Client: The target is a bacterial orotate phosphoribosyltransferase, with this sequence: MSQDQVLDIFRNSEALLEGHFRLTSGRHSNRYVQCAQVLQHPPYTERLSRHLAALLRKGVGLPDVVIGPAMGGILVAYEVGRALGVRAIFTEREKGLMTLRRNFVVRPGETVVVCEDVVTTGGSVREVIDVATAAGGRVAAVAALVDRSNGQVDFGVPFFAALSMEVLSWPPEECPLCKEGTPAIKPGSRT

The starting binder is this nanobody: QVQLQESGGGLVQAGGSLRLSCAVSGITFSKATLYWYRQAPGKQRELVAIILTKGGASYADSAKGRFTISRDNTKNTVYLQMDNLKPEDTAVYYCNADINLRKYWGQGTQVTVSS

Folding the sequences together gives this model.
Amino acid sequence: MSQDQVLDIFRNSEALLEGHFRLTSGRHSNRYVQCAQVLQHPPYTERLSRHLAALLRKGVGLPDVVIGPAMGGILVAYEVGRALGVRAIFTEREKGLMTLRRNFVVRPGETVVVCEDVVTTGGSVREVIDVATAAGGRVAAVAALVDRSNGQVDFGVPFFAALSMEVLSWPPEECPLCKEGTPAIKPGSRT
Amino acid sequence: QVQLQESGGGLVQAGGSLRLSCAVSGITFSKATLYWYRQAPGKQRELVAIILTKGGASYADSAKGRFTISRDNTKNTVYLQMDNLKPEDTAVYYCNADINLRKYWGQGTQVTVSS
């Protein structure tokens, strides 16, 4: 898939917004991404996941298993696993701890790819890497629908994203969008 | 084809001024966010200034009060006015445009500030 085809999916699903947004941190931003808006459309999720699977095969080969954290990583791991023809499992938080439940296992020596919908700081992905590694798996790569880390993440393995985007943010007193006179709105507001 | 062409660099004494220009073609300039970055020898490239589509600007701390970014949408050109230049401003200055989540880079222009 081309970058333009990927962008069309995010725009057509309204998962990618450009404007003037007030974030929960109190900072203002020029862009907002909500991957759930893509994930509600199975054909879009399938196309993006096939694209990620192709990147993974070229970059690191075929893994034994794909794994993603609940909730955002479940659908991506499933669709990437389907595209690769491998099993797909997920982690859940149990009392704050990232955990494999439901008798899901990573066996010693298995090659693992970690999947996520959006990478910001990479914290959840690192926890999944730690879970897979503790089970004796070898994490070969990370794959995500969206990388918005601004290059500030290093997982120690290749990281593949369908969309990489820069999100600018400012404290309100320094916001150039405020100086342009448009009101900041909370993302996802219809009015 | 997208092209960004910087100009206006050169040698200037400390305390002096320069105005950089970047002519942009091959994109809808009025819909692009424009940036100036700089890179000194042996250092990482750093952000200097941003100007949004409607003219709102923001600056890195090292540039605040001394540099002014502006844009002329009729000439498809972004400018960096640099005043009160210091030797530590010596770098290659790069123009960058972001449109449709794609970033396009110029080749850079050298600015050298002598003491």

Consultant: All the structures here are model-generated, and the effects on binding are predicted from them rather than measured.

Client: What happens with S58V and L101T in the binder?

Consultant: The modelled interaction gets weaker, so the starting design remains the current lead. In CDR2, Val58 rests against target Trp170 and Pro176 but lacks serine's hydrogen bond to Trp170. In CDR3, Thr101 keeps leucine's contacts with target Leu7, Leu16, Arg31 and Met165 and adds a hydrogen bond to Glu18. Binder Lys64 loses its salt bridge to target Glu174. Threonine may suit its largely hydrophobic patch less well, though either mutation could be responsible.

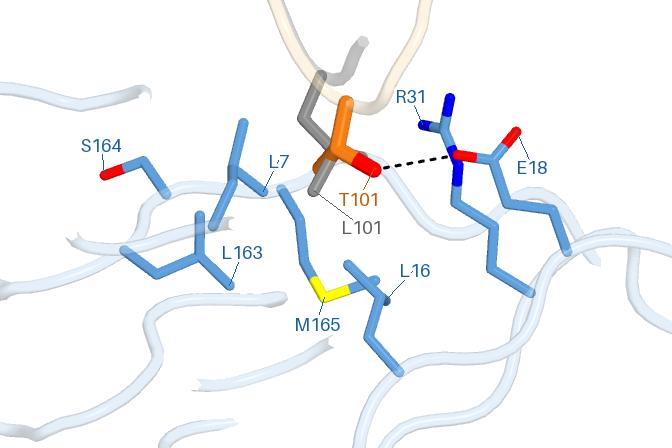
L101T is shown near target Leu7, Leu16, Glu18 and Met165, with the old side chain gray, the new one orange and target residues blue. Here and below, any dashes link polar atoms that lie close in one sampled model; the text goes by what most predictions agree on, which may be fewer bonds.

Client: What about T53I with K54Y?

Consultant: That design is much less likely to bind, by the model. In the lead's CDR2, Thr53 only grazes target Glu180, while Lys54 lies against it and forms a backbone hydrogen bond. The mutant has no reliable placement, so its contacts offer no explanation.

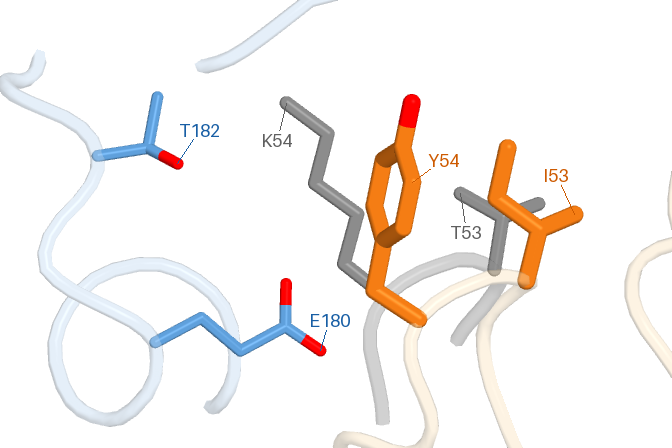
K54Y and T53I are shown beside target Glu180 and Thr182.

Client: And G55R with G56I?

Consultant: The pair is predicted to be very damaging. Both CDR2 glycines make backbone hydrogen bonds to target Glu180, and without them the model finds no convincing complex. Glycine allows backbone shapes that other residues resist, which this turn may need.

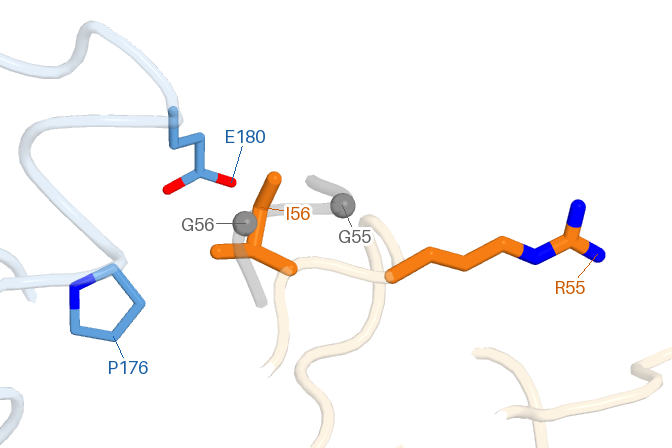
G56I and G55R appear with target Pro176 and Glu180.

Client: How does G56N with A57V fare?

Consultant: It scores far below the current lead. Binder Ala57 originally just brushes target Pro176 and Lys179, next to the bond from Gly56 to target Glu180. No dependable structure emerges, so losing the glycine is only a suspected cause.

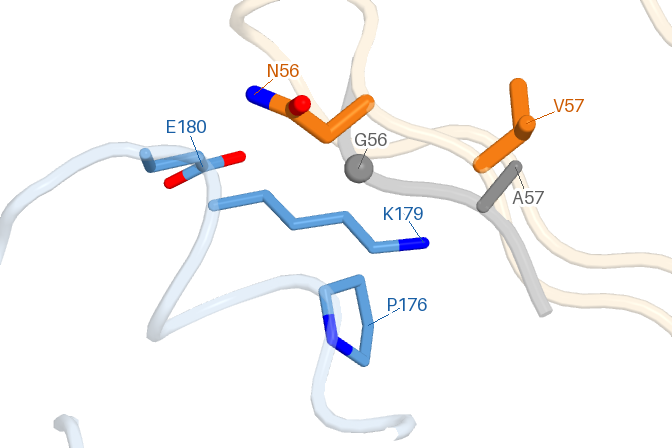
G56N and A57V are drawn with target Pro176, Lys179 and Glu180.

Client: What do L101K and K103Q do in CDR3?

Consultant: They are expected to hurt badly. The model cannot settle on a binding arrangement, but chemistry suggests a reason. Lysine brings a charge to where Leu101 meets target Leu7, Leu16 and Met165, and glutamine cannot reproduce the salt bridge from Lys103 to target Glu166.

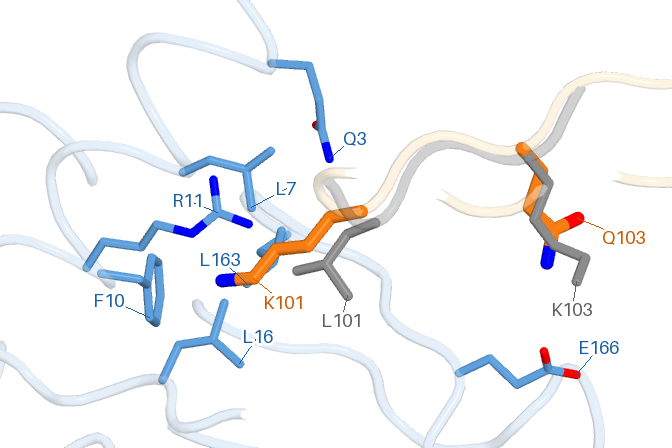
L101K and K103Q are laid onto the earlier design's pose, near target Leu7, Leu16 and Glu166.

Client: What about S58L with N100Y?

Consultant: By the model, binding becomes far less likely. In the lead, Ser58 hydrogen-bonds to target Trp170, and Asn100 in CDR3 sits at the fringe of target Leu7 and Arg11. Both replacements are bulkier and might crowd the interface, but there is no trustworthy pose to confirm that.

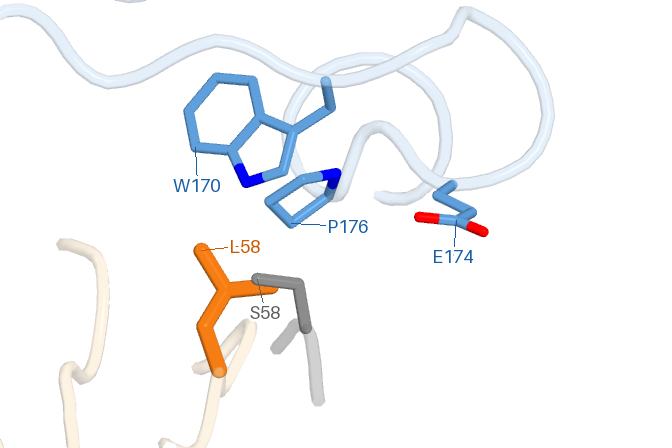
S58L is shown with target Trp170, Glu174 and Pro176.

Client: And D98E with L101F?

Consultant: The modelled interaction gets stronger, and this design becomes the current lead. In CDR3, Asp98 pairs with target Arg31 but sits close to the like charge of target Glu166. The longer Glu98 keeps the salt bridge without that close approach. Phe101 retains target Leu16, Arg31 and Met165, trading Leu7 for Leu17 and Glu18. Binder Tyr37 and Leu47 also take over from Tyr35 against target Glu166 and Leu168, respectively. Less repulsion and a broader hydrophobic side chain could both contribute.

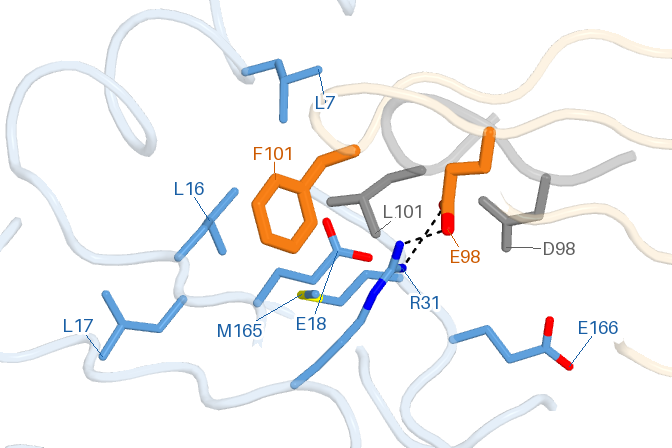
L101F and D98E appear among target Leu16, Leu17, Glu18, Arg31, Met165 and Glu166.

Client: On that lead, what do L52N and G56V do?

Consultant: They greatly weaken the modelled interaction. Leu52 in CDR2 nestles against target Pro176, Leu177 and Glu180, whereas Asn52 scarcely reaches target Leu168. Val56 meets target Pro176, but the binder shifts, and its Lys54, Gly55 and position 56 lose their backbone bonds to target Glu180. The loop plausibly depends on both nonpolar packing and its glycine turn.

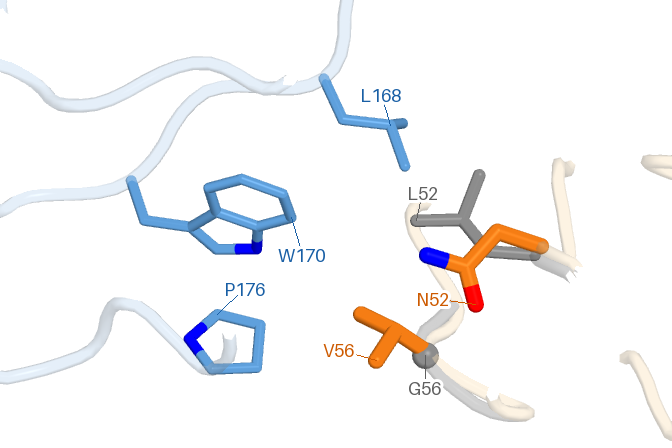
L52N and G56V are shown near target Leu168, Trp170 and Pro176, with the old binder laid onto the new pose.

Client: How about L52Y with K54H?

Consultant: This design scores far below the lead. It replaces Leu52, which contacts target Pro176 and Leu177, and Lys54, which lies along target Glu180. Rigid rings may fit poorly here, though the mutant's placement is too uncertain to tell.

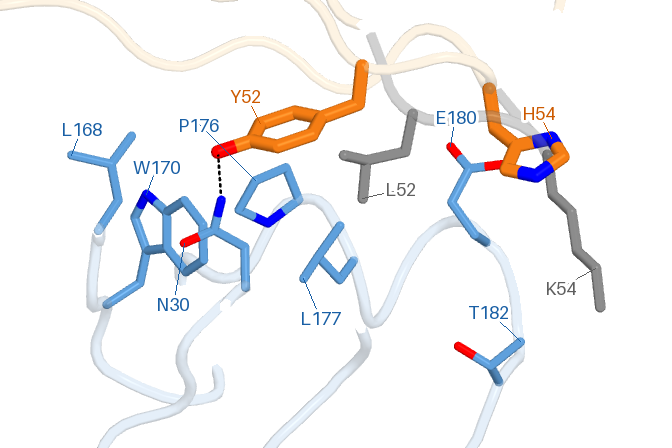
L52Y and K54H are drawn with target Trp170, Pro176, Leu177 and Glu180.

Client: What comes of T33I with A57E?

Consultant: Together they are predicted to be advantageous, and both join the current lead. Glu57 makes a backbone hydrogen bond to target Lys179, which alanine only brushes, and binder Ile50 gains contact with target Trp170. In CDR1, Ile33 stays peripheral like threonine, skimming target Glu18 and now Asn30 and Arg31. CDR2 may be better seated, but no salt bridge to Lys179 appears, and neither mutation can be credited alone.

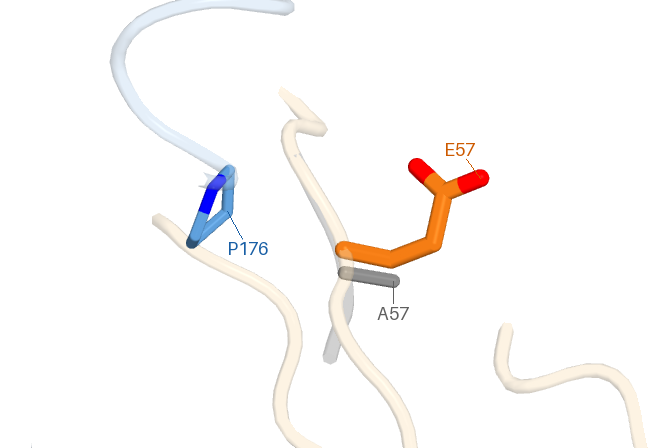
A57E is shown beside target Pro176.

Client: And I33L with F101G?

Consultant: The modelled interaction gets much weaker. Leu33 remains marginal, but Gly101 gives up the ring's packing on target Leu16, Leu17, Glu18, Arg31 and Met165, leaving only glancing contacts. Binder Leu47 and Ile50 also lose target Leu168 and Trp170. Removing the ring seems the likelier cause.

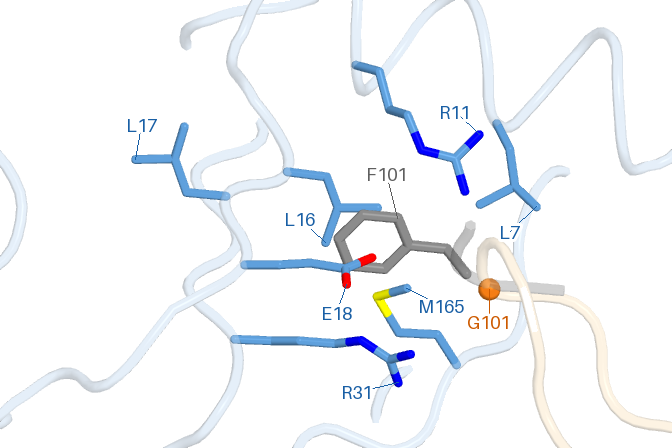
F101G appears with target Leu16, Leu17, Glu18, Arg31 and Met165.

Client: What about G56S with E98Q?

Consultant: That pair is expected to hurt a great deal. Ser56 keeps the backbone bond to target Glu180 and even adds hydrogen bonds to Glu180 and the backbone of target Pro176. However, Gln98 reduces the salt bridge with target Arg31 to a hydrogen bond, and binder Tyr37, Leu47 and Ile50 lose their existing packing. The added bonds apparently cannot offset the lost charge, strain in the turn, or both.

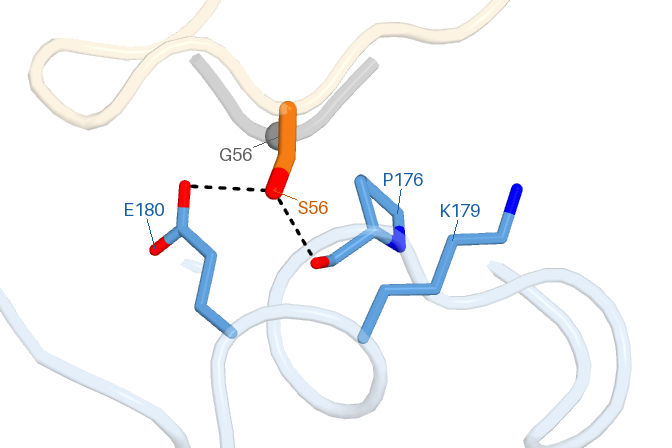
G56S is drawn with target Pro176, Lys179 and Glu180.

Client: How do L52R and S58L fare?

Consultant: They are predicted to be highly damaging. Arg52 gains a salt bridge to target Glu180 but loses leucine's contact with Leu177. Leu58 lies against target Leu168 and Trp170, without serine's hydrogen bonds to Trp170 and the Glu174 backbone. The binder shifts, and its Lys54 loses the backbone bond to target Glu180. A new charge pair may be poor compensation for displacing the loop.

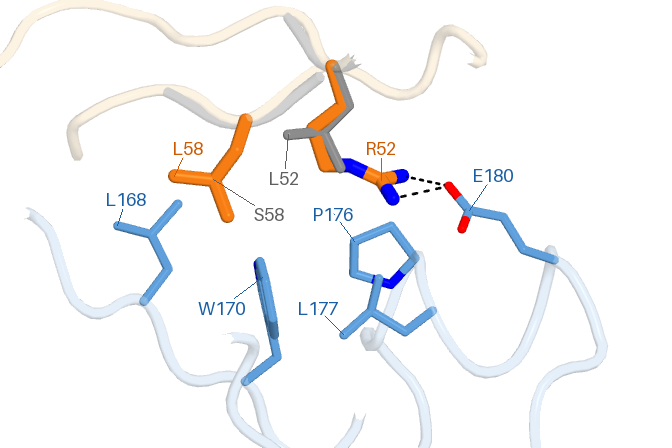
L52R and S58L appear near target Leu168, Trp170, Pro176 and Glu180, with the old binder laid onto the new pose.

Client: And K54R with K103E?

Consultant: The model makes this design far less likely to bind. Arg54 preserves lysine's contacts with target Glu180. Glu103, though, loses the salt bridge to target Glu166 and finds no lasting partner, while binder Tyr37 also lets go of Glu166. Reversing the charge beside an acidic residue is the more plausible culprit.

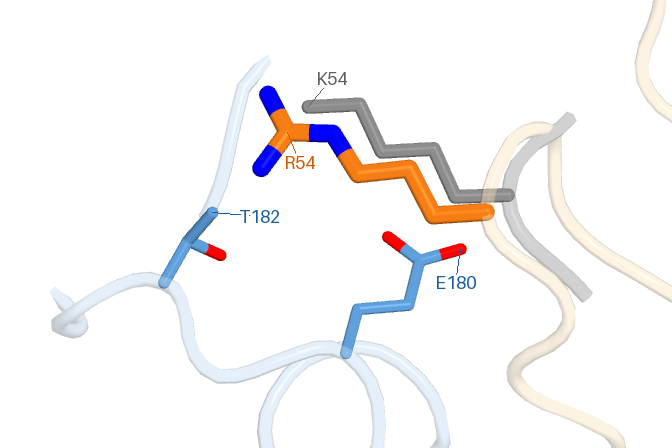
K54R is shown with target Glu180 and Thr182.

Client: What happens with I33G and S58E?

Consultant: The design scores below the current lead. Gly33 loses isoleucine's light contacts. Glu58 still hydrogen-bonds to target Trp170, but leaves target Pro176 and Glu174 for Leu168. The pose moves, and binder Leu52 comes off Pro176 too, perhaps to accommodate the longer side chain at 58.

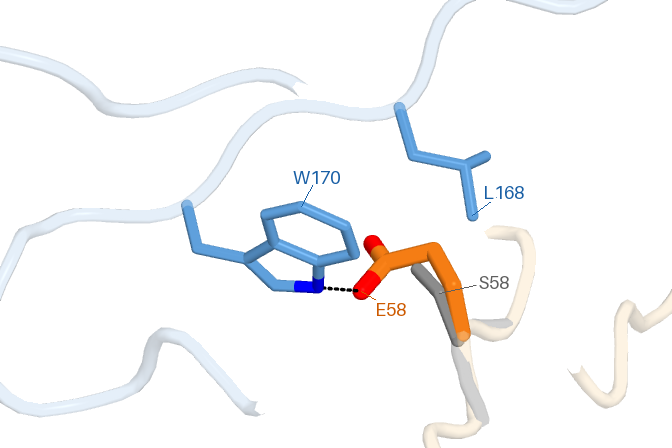
S58E is drawn beside target Leu168 and Trp170, with the old binder laid onto the new pose.

Client: How about S58D with N100F?

Consultant: The modelled interaction weakens sharply. Asp58 keeps a hydrogen bond to target Trp170 but loses serine's packing and its bond to the target Glu174 backbone. In this lead, Asn100 has a backbone hydrogen bond to target Arg11, whereas Phe100 merely skims that area. Either loss could matter, and keeping the Trp170 bond is evidently not enough.

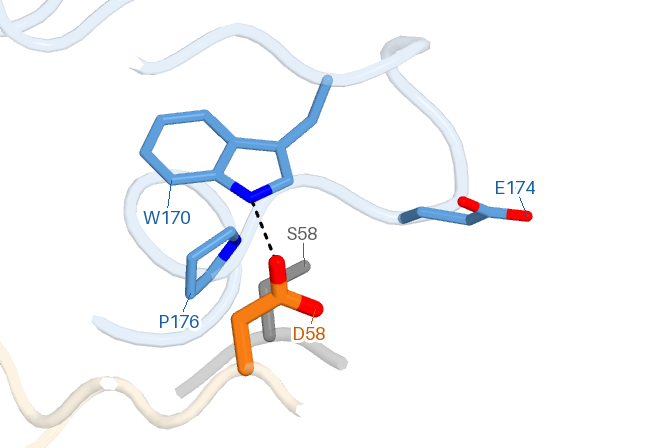
S58D appears with target Trp170, Glu174 and Pro176.

Client: And E98A with K103Q?

Consultant: These are expected to hurt severely. Ala98 hardly reaches target Arg31, and Gln103 holds target Glu166 by a hydrogen bond, where each position had a salt bridge. Packing by binder Tyr37 and Leu47 is lost as well. This suggests that complementary charges matter in CDR3, without showing which matters more.

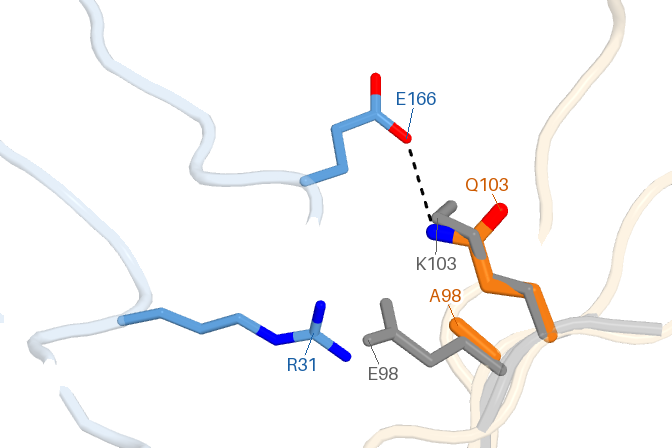
K103Q and E98A are shown with target Arg31 and Glu166.

Client: What do L52M and S58A do?

Consultant: They are expected to help, and both are carried forward. Met52 keeps leucine's contacts with target Pro176, Leu177 and Glu180 and extends to Asn30 and Trp170. Ala58 gives up serine's hydrogen bonds yet still sits against target Trp170 and Pro176. Small size may matter more than hydrogen bonding at 58, although flexible methionine could be masking a cost there.

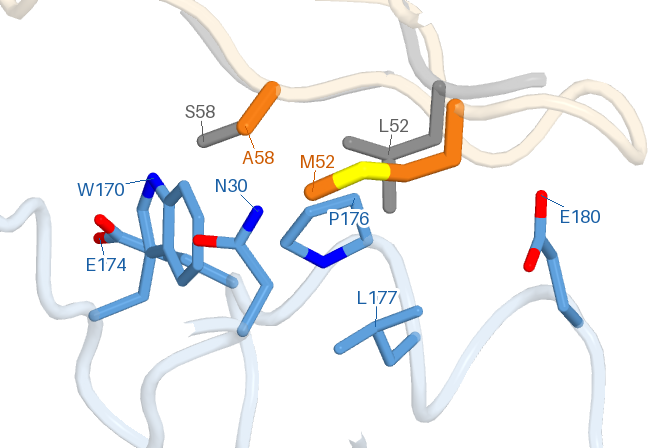
L52M and S58A appear among target Asn30, Trp170, Pro176, Leu177 and Glu180.

Client: Which design is best overall?

Consultant: That one, which scores far above the start and has a confidently predicted interface. It carries T33I, L52M, A57E, S58A, D98E and L101F: QVQLQESGGGLVQAGGSLRLSCAVSGITFSKAILYWYRQAPGKQRELVAIIMTKGGEAYADSAKGRFTISRDNTKNTVYLQMDNLKPEDTAVYYCNAEINFRKYWGQGTQVTVSS

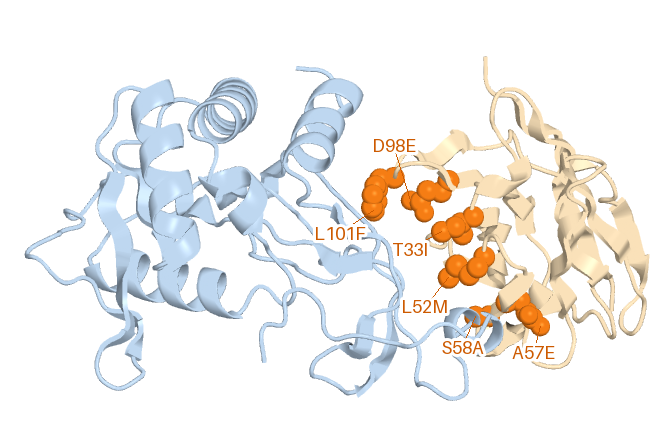
The whole final complex is shown with the target pale blue, the binder pale orange and side chains that differ from the start as orange spheres.

Client: So what does this target want from a binder?

Consultant: The mutations come in pairs, so individual preferences are inferences. Against target Trp170 and the stretch from Pro176 to Glu180, the predictions favor a flexible hydrophobic side chain such as methionine at binder position 52 and a small one, alanine or serine, at 58. They favor keeping Gly55 and Gly56, in a turn where binder residues 54 to 57 make backbone hydrogen bonds to target Glu180 or Lys179.

In CDR3, they favor a large hydrophobic residue such as Phe101 against target Leu16 and Met165, and an acid such as Glu98 opposite target Arg31. Binder Lys103 also seems worth keeping, although its salt bridge is not among the final contacts. Support comes from binder Tyr37, Leu47 and Ile50 on target Glu166, Leu168 and Trp170, and from salt bridges joining binder Lys64 and Arg102 to target Glu174 and Asp4.

The predictions disfavor designs that replace those glycines, enlarge position 58, put polar or aromatic residues at 52, make 101 tiny or polar, or remove the charges at 98 and 103. Extra hydrogen bonds or salt bridges do not appear to pay when the surrounding packing is lost.